# A minibinder on the surface of a jellyfish phosphohydrolase

Here is our target, from the diphosphoinositol polyphosphate phosphohydrolase 2-like isoform X1 of Rhopilema esculentum: MKERIIDLRTYDKEGFKRRAGCVCIKDERKSEVLLVSSSKYVNKWIIPGGAIEPGEDPVSAAVREVEEEAGVRGSVVGFLGIFQNDVSKSRTYIYILKVDNECTYMENKENRQIKWFAVQQALEELCHKPVQQKYLLKMMSKISTSGVEGNESYMENIIT

And here is our starting point, a minibinder of 64 residues: MSLEEIVEAILENSDDPRVVIRLVIILADKGLISQEIMEIAYRYYDIHEERAREAGLLKEDLDD

Structure prediction before any mutation:
Amino acid sequence: MKERIIDLRTYDKEGFKRRAGCVCIKDERKSEVLLVSSSKYVNKWIIPGGAIEPGEDPVSAAVREVEEEAGVRGSVVGFLGIFQNDVSKSRTYIYILKVDNECTYMENKENRQIKWFAVQQALEELCHKPVQQKYLLKMMSKISTSGVEGNESYMENIIT
Amino acid sequence: MSLEEIVEAILENSDDPRVVIRLVIILADKGLISQEIMEIAYRYYDIHEERAREAGLLKEDLDD
Repeated sequence: MKERIIDLRTYDKEGFKRRAGCVCIKDERKSEVLLVSSSKYVNKWIIPGGAIEPGEDPVSAAVREVEEEAGVRGSVVGFLGIFQNDVSKSRTYIYILKVDNECTYMENKENRQIKWFAVQQALEELCHKPVQQKYLLKMMSKISTSGVEGNESYMENIIT
Repeated sequence: MSLEEIVEAILENSDDPRVVIRLVIILADKGLISQEIMEIAYRYYDIHEERAREAGLLKEDLDD
């Protein structure tokens, strides 16, 4: 049985791993997104993200993961929702982060490559990540996401 | 018939989420993407992916 303090753990009450990440944009046109090299698949790109640490807010985890994996900082300007991956048994909070115009290269802790792609090219690059393609499609559709992020009662609207 | 109606007809008659992705890329490259087209594409991608997942047809998609 998962304990009441599951918010301090990496798994939610249904046993899904809690993750967070960001679709990083250059500007409000959302025409380019930043991808990072995959640590699992040779010569593949992914949207940055990772496990939410015990006691960490999903938005804070998303910002931290982007800094760690891509070496960039910015402002969170939107929330796309919580996306379920049934293969990995994870649920990922995905925010939109606008990278600071003055962001200088920072050493990323994971020594990953980073690259800006036109969003339609990023869709092609993410062919091995159909759930991550869904993040981009939702951003491009501008469909609003309901209310309070990080509230588990709102996870009933998980995008699968 | 409008482009949006054509897009919906194509996607309604497919069950492959990759068709959605290909169509979006093609239209984006031609400068023909609109918000309405993207709303249609997103809705059908969600439907097709769910059907493929329920049928056990999705490729591995491991988190990094």

Every structure and outcome we discuss is computed, and none comes from an assay.

The site centres on a helical stretch of the target, from Q120 to S141, where hydrophobic L123, L137 and M140 lie near the charged K134 and K138. The binder lays helices 2 and 3 against it, while its acidic tail reaches toward the target's R19, K40 and R112. Each design modifies the best one so far, which we call the incumbent. Edited residues always belong to the binder.

## The end of helix 3 and the tail

We begin with R53E, and we'd expect binding to be much weaker than the incumbent's. R53, on helix 3, forms a salt bridge with the target's D86. With glutamate there, no reliable bound arrangement emerges. The likely reason is that we have set one negative charge against another.

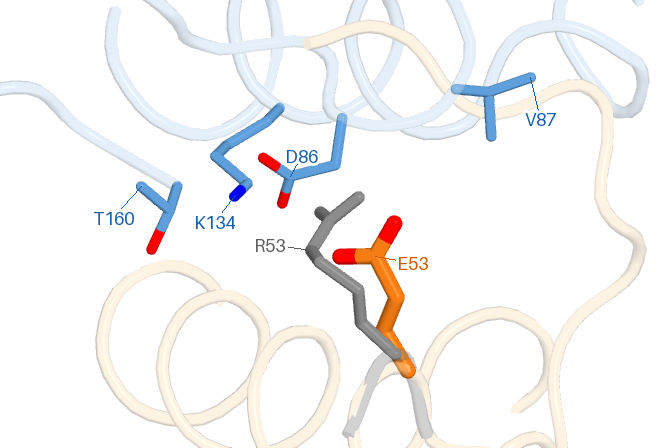
R53E, laid onto the incumbent's pose near target D86, V87 and K134, with the old side chain gray, the new one orange and target residues blue. Only one of the repeated predictions is pictured each time, with dashes for its possible hydrogen bonds; the text counts only contacts that most of the models share.

Carrying L62F, the modelled complex appears about as stable as the incumbent. This tail residue hydrogen-bonds to the target's K129 through its backbone, and phenylalanine keeps that bond. The ring also rests against the target's V87, to no clear benefit, so we keep leucine.

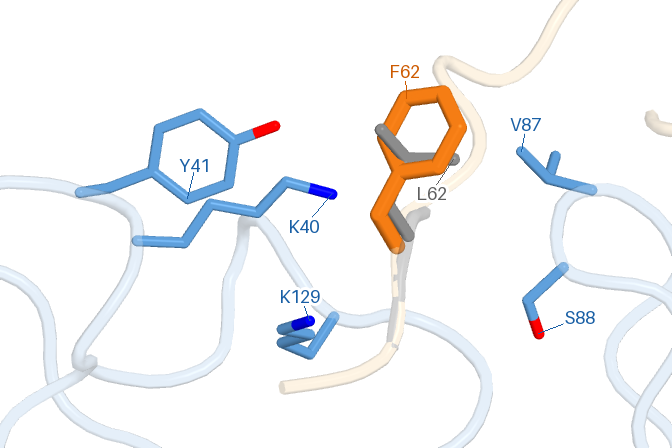
L62F with target V87, S88 and K129.

Under D63L, predicted affinity drops sharply. The aspartate pairs with the target's R19 and hydrogen-bonds to its S88 and S90. Leucine's side chain can do neither, and only a backbone bond to target K129 appears instead. The pose moves, and the binder's D64 loses its bonds to target S38 and the S39 backbone, suggesting that D63 helps position its neighbour.

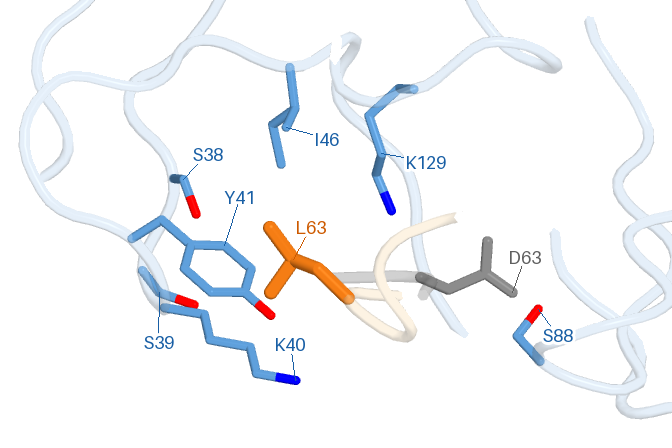
D63L with target S38, S39, S88 and K129.

Now take I25A with D64N. Predicted affinity falls steeply. On helix 2, I25 covers the target's L123 and E124, whereas alanine reaches only E124. In the tail, D64 has a salt bridge to target R112 and hydrogen bonds to S38 and S39, while neutral asparagine merely brushes that region. Either loss could be responsible.

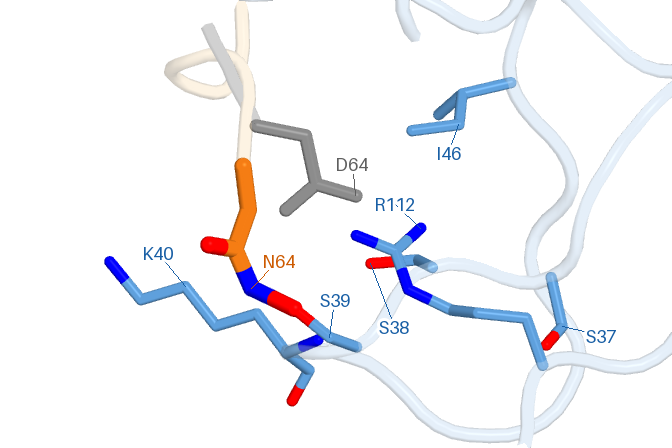
D64N with target S38, S39, K40 and R112.

## Along helix 3

Given Q35A, the variant is expected to fall short of the incumbent in binding. Q35 lies against the target's K142, and alanine, presumably too short, makes no lasting contact. A hydrogen bond appears between the binder's D29 and the target's Q120, but it does not make up the difference.

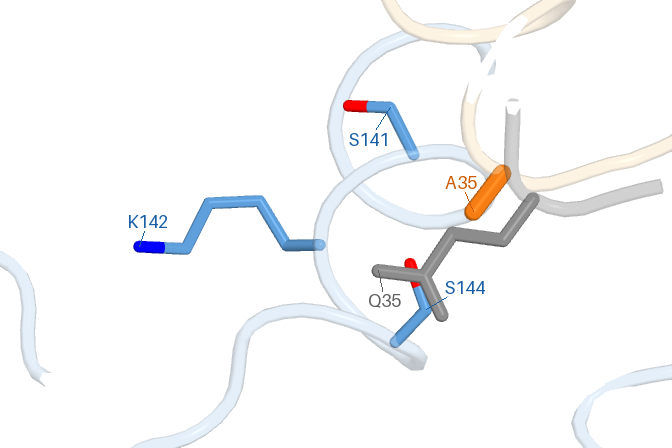
Q35A with target S141, K142 and S144.

For the Y42D variant, predicted affinity holds about steady. Tyrosine lies across the target's K134, L137 and K138, and aspartate trades all that packing for a salt bridge to K138. Elsewhere, the binder's I25 and D29 pick up target Q120, while its D46 loses the bridge to K134 and its R53 stops packing on D86. The gains and losses seem to cancel, and the incumbent stays.

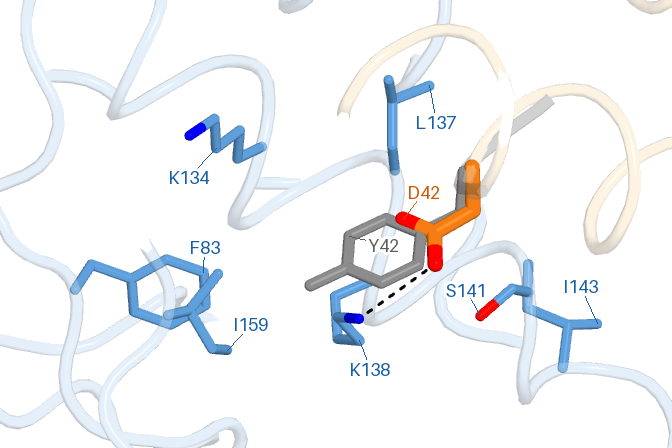
Y42D with target K134, L137 and K138.

With Y45M and D64T together, we'd expect far weaker binding than the incumbent's. Methionine preserves the packing of Y45 on target K134 and L137, but lacks the hydroxyl for its hydrogen bonds to Q133 and the P130 backbone. Threonine at the tail's tip finds no stable partner. The binder's Y42 also slips off target K134, and its R53 no longer packs on D86. We cannot divide the cost between the edits.

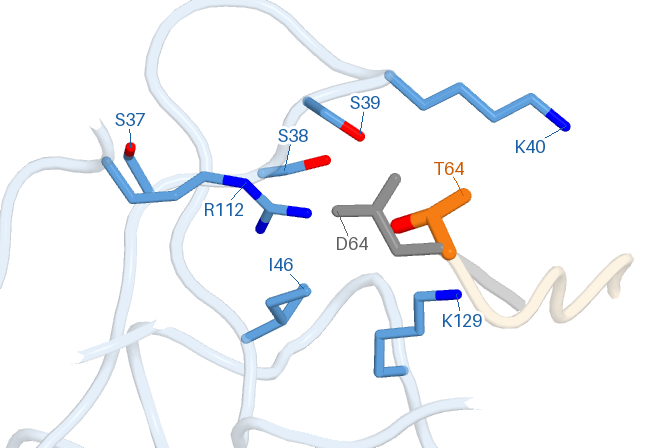
D64T with target S38, S39, K40 and R112.

## Helix 2

Carrying A28H, the complex appears much less stable in the prediction. The alanine sits against the target's Q120, and with histidine no convincing placement is found. We can infer that there is little room for a ring here.

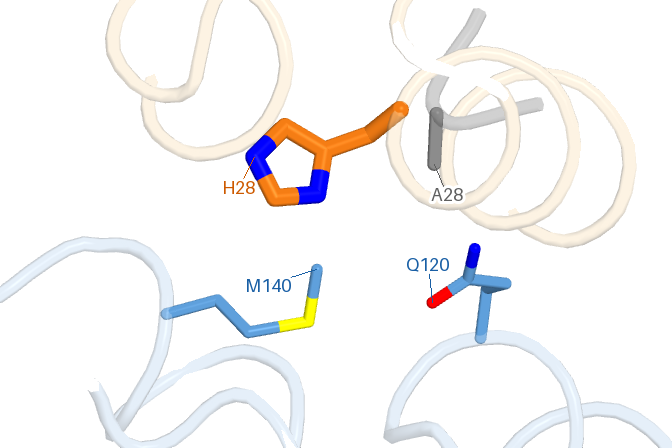
A28H, laid onto the incumbent's pose beside target Q120 and M140.

Under I21V and I25A, computed affinity goes down. I21 spans the target's L123, Q133 and L137, but valine, one carbon smaller, retains only L123. Alanine at 25 again lets go of L123. The binder's R22 gains a salt bridge to target E124, which apparently cannot repay the thinner hydrophobic packing.

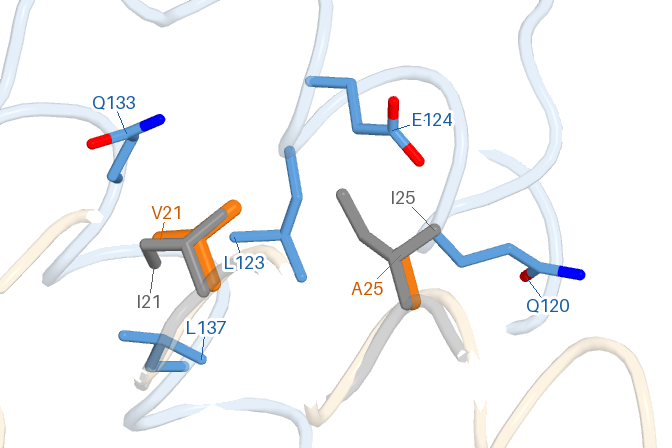
I21V and I25A with target L123, E124, Q133 and L137.

## The shared face of helices 2 and 3

Predicted affinity for the Y42F variant goes down. Phenylalanine keeps tyrosine's contacts with target K134, L137 and K138 and adds I159. The binder's V24 also gains target M140, and its D29 bonds to Q120. These contacts don't explain the decline, though perhaps a polar group suits a position flanked by lysines.

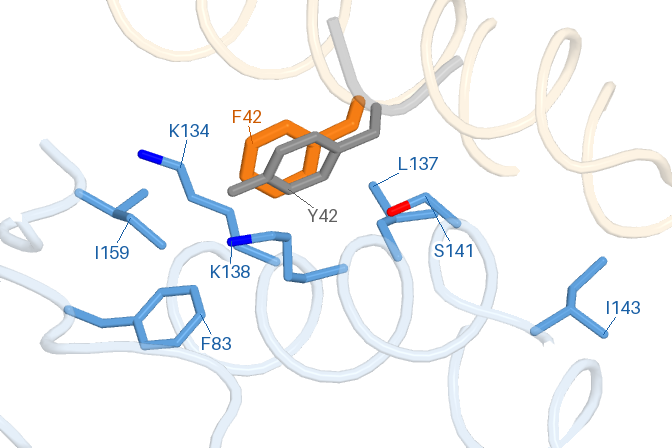
Y42F with target K134, L137, K138 and I159.

Given Q35E and E39Q, the variant is expected to surpass the incumbent in binding. In effect, a negative charge moves one turn along helix 3. E35 still lies against the target's K142 and now forms a salt bridge with it. Q39 keeps the contact with target I143, adds packing on S141 and hydrogen-bonds to the S141 backbone, a natural job for an amide. The bond from binder D29 to target Q120 appears too, but we have seen it in weaker designs. Neither edit is tested alone, so the pair shares the credit, and both go forward in the new incumbent.

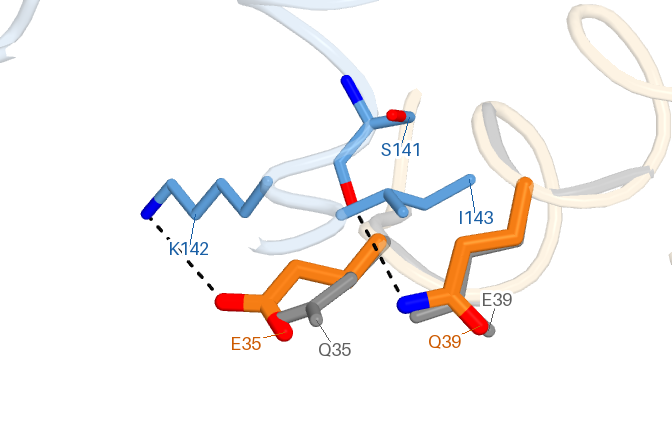
Q35E and E39Q with target S141, K142 and I143.

For the A28F variant, predicted affinity declines steeply. Where alanine meets the target's Q120, phenylalanine, like histidine, leaves us without a trustworthy pose. A polar ring and a nonpolar ring fare alike, which points to size as the problem.

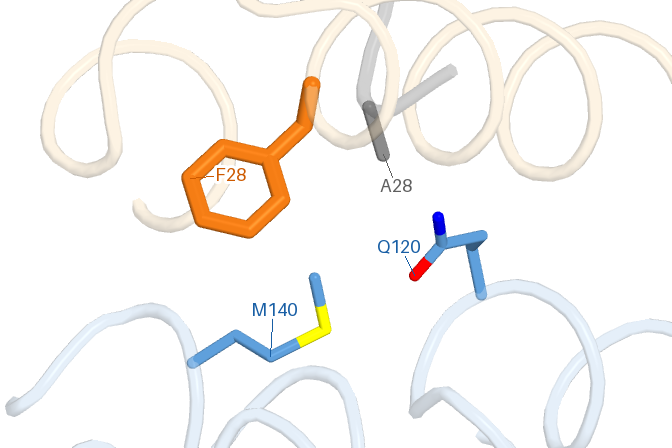
A28F, laid onto the incumbent's pose beside target Q120 and M140.

For Y42I, we'd expect binding to be far weaker than the incumbent's. Tyrosine now touches target I143 as well as K134, L137 and K138, and isoleucine holds on to L137 alone. Although the binder's V24 gains target M140, its E35 stops packing on K142 and its Q39 comes away from S141. Isoleucine seems to offer neither tyrosine's reach nor aspartate's compensating charge.

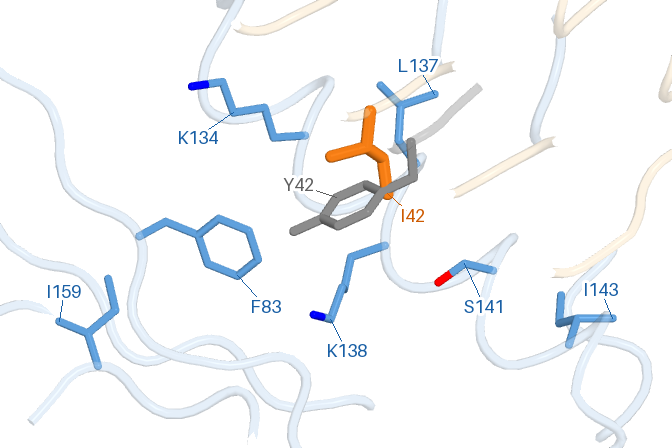
Y42I with target K134, L137, K138 and I143.

Carrying I25F and Y45W, the modelled complex appears far less stable than the incumbent. I25 fits against target Q120, L123 and E124, while Y45 hydrogen-bonds to Q133 and the P130 backbone. With both enlarged, the binder has no dependable placement. Crowding at either position is plausible, as is the loss of the tyrosine hydroxyl.

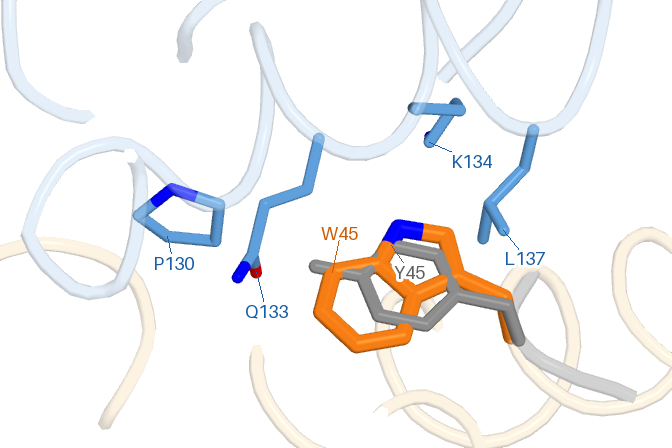
Y45W, laid onto the incumbent's pose near target P130, Q133, K134 and L137.

Under V24A and Y42I, predicted affinity drops a long way. V24 touches the target's L123 and L137, and Y42 also covers L137, so both edits take bulk from the same patch. No credible pose results. Since Y42I is already costly alone, this tells us little about V24A.

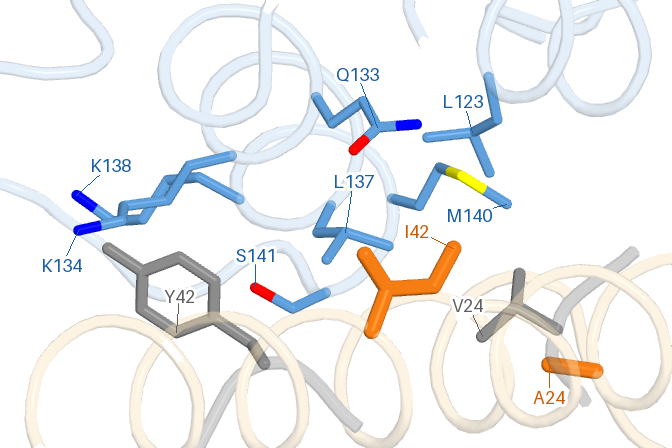
V24A and Y42I, laid onto the incumbent's pose near target L123, K134, L137 and K138.

Predicted affinity for the variant with I21T and I25T falls sharply. Threonine is branched like isoleucine, but smaller and polar. T21 only grazes target Q133 and L137, T25 keeps just E124, and neither reaches L123. As with valine and alanine at these positions, uncovering the hydrophobic patch is the likely cost.

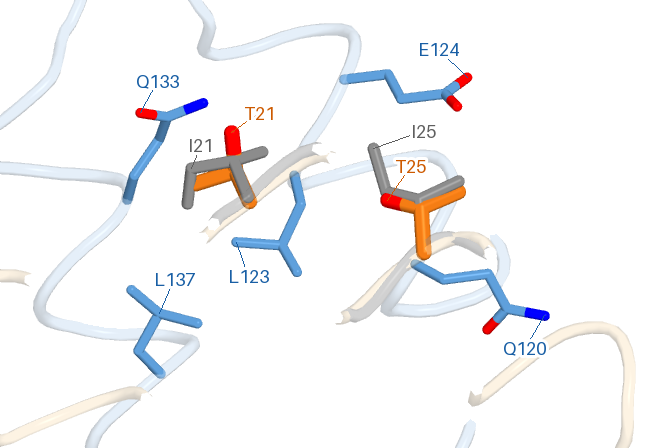
I21T and I25T with target L123, E124, Q133 and L137.

Given E35D and Y42I, the variant is expected to fall far short of the incumbent in binding. The shorter acid still touches target K142 but forms no salt bridge. I42 again keeps only target L137, the binder's Q39 loses S141, and its V24 gains M140. This closely resembles Y42I alone, so we cannot assign a separate penalty to E35D.

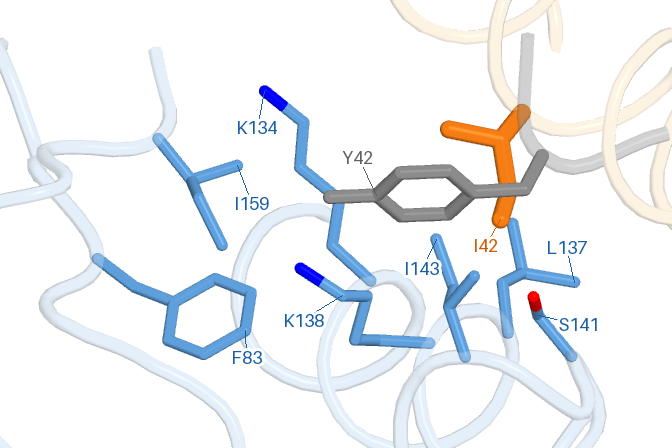
Y42I, in the design that also carries E35D, with target K134, L137, K138 and I143.

For the Y42H variant, computed affinity declines markedly. Histidine loses tyrosine's contacts with target K134 and I143 and only skims L137 and K138. Once more, the binder's Q39 parts from target S141. A smaller polar ring seems unable to fill the space, and it has no negative charge to offer K138.

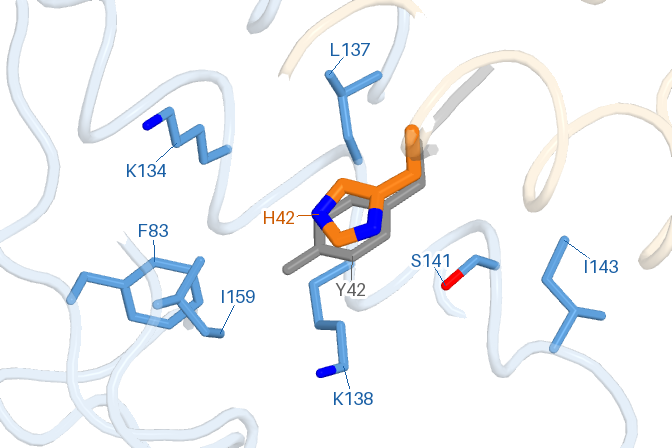
Y42H with target K134, L137, K138 and I143.

For P17Q, we'd expect binding to be stronger than the incumbent's. The proline, early in helix 2, has no persistent contact with the target, and glutamine just brushes the target's P130. So light a touch hardly explains the gain. Replacing proline may let the helix settle differently, but that is conjecture. We keep the edit.

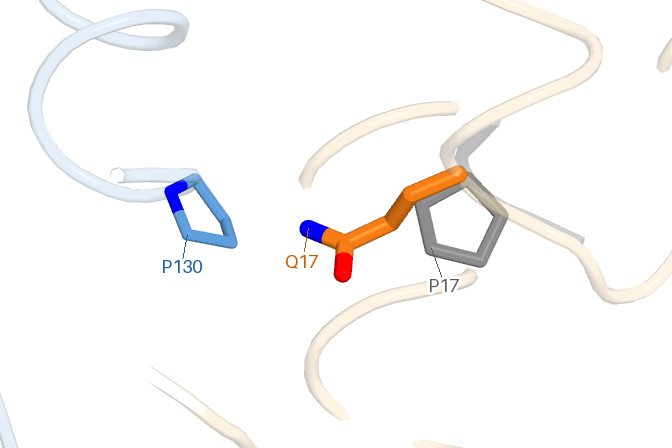
P17Q with target P130.

## The whole interface

Our best design carries P17Q, Q35E and E39Q, and it is predicted, with a confidently modelled interface, to bind much better than the starting design: MSLEEIVEAILENSDDQRVVIRLVIILADKGLISEEIMQIAYRYYDIHEERAREAGLLKEDLDD

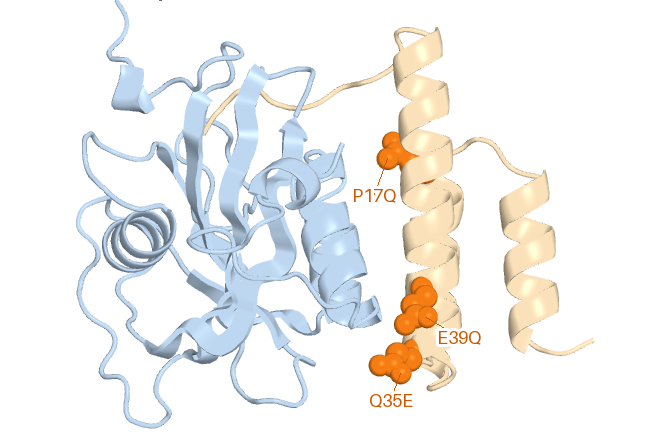
The whole final complex, with the target pale blue, the binder pale orange and the side chains that differ from the start as orange spheres.

So what does this target want? On helix 2, the predictions favor full-sized aliphatic side chains, I21 and I25 alongside V24, over the target's L123 and L137. They favor a small residue at 28, facing target Q120, and glutamine over proline at 17.

On helix 3, they favor tyrosine at 42, across target K134, L137 and K138, where only aspartate keeps pace in an earlier design. Y45 supplies hydrogen bonds to target P130 and Q133, though it is never edited alone. The binder's M38 covers target L137 and M140, and its D46 and E49 pair with K134, all untested by edits. Around the edges, the predictions favor a positive charge at 53 for target D86, and E35 with Q39 beside target S141 to I143, although the final model shows E35 only packing on K142.

The tail is less certain. Designs that remove the charge of D63 or D64 fare poorly, yet the final model makes its steady tail contacts through L58 and E60, around target N85, D86 and K129 to V131. The predictions favor leaving that tail acidic, and they argue against rings at 28, shrinking the isoleucines at 21 and 25 together, phenylalanine, isoleucine or histidine at 42, and a negative charge at 53.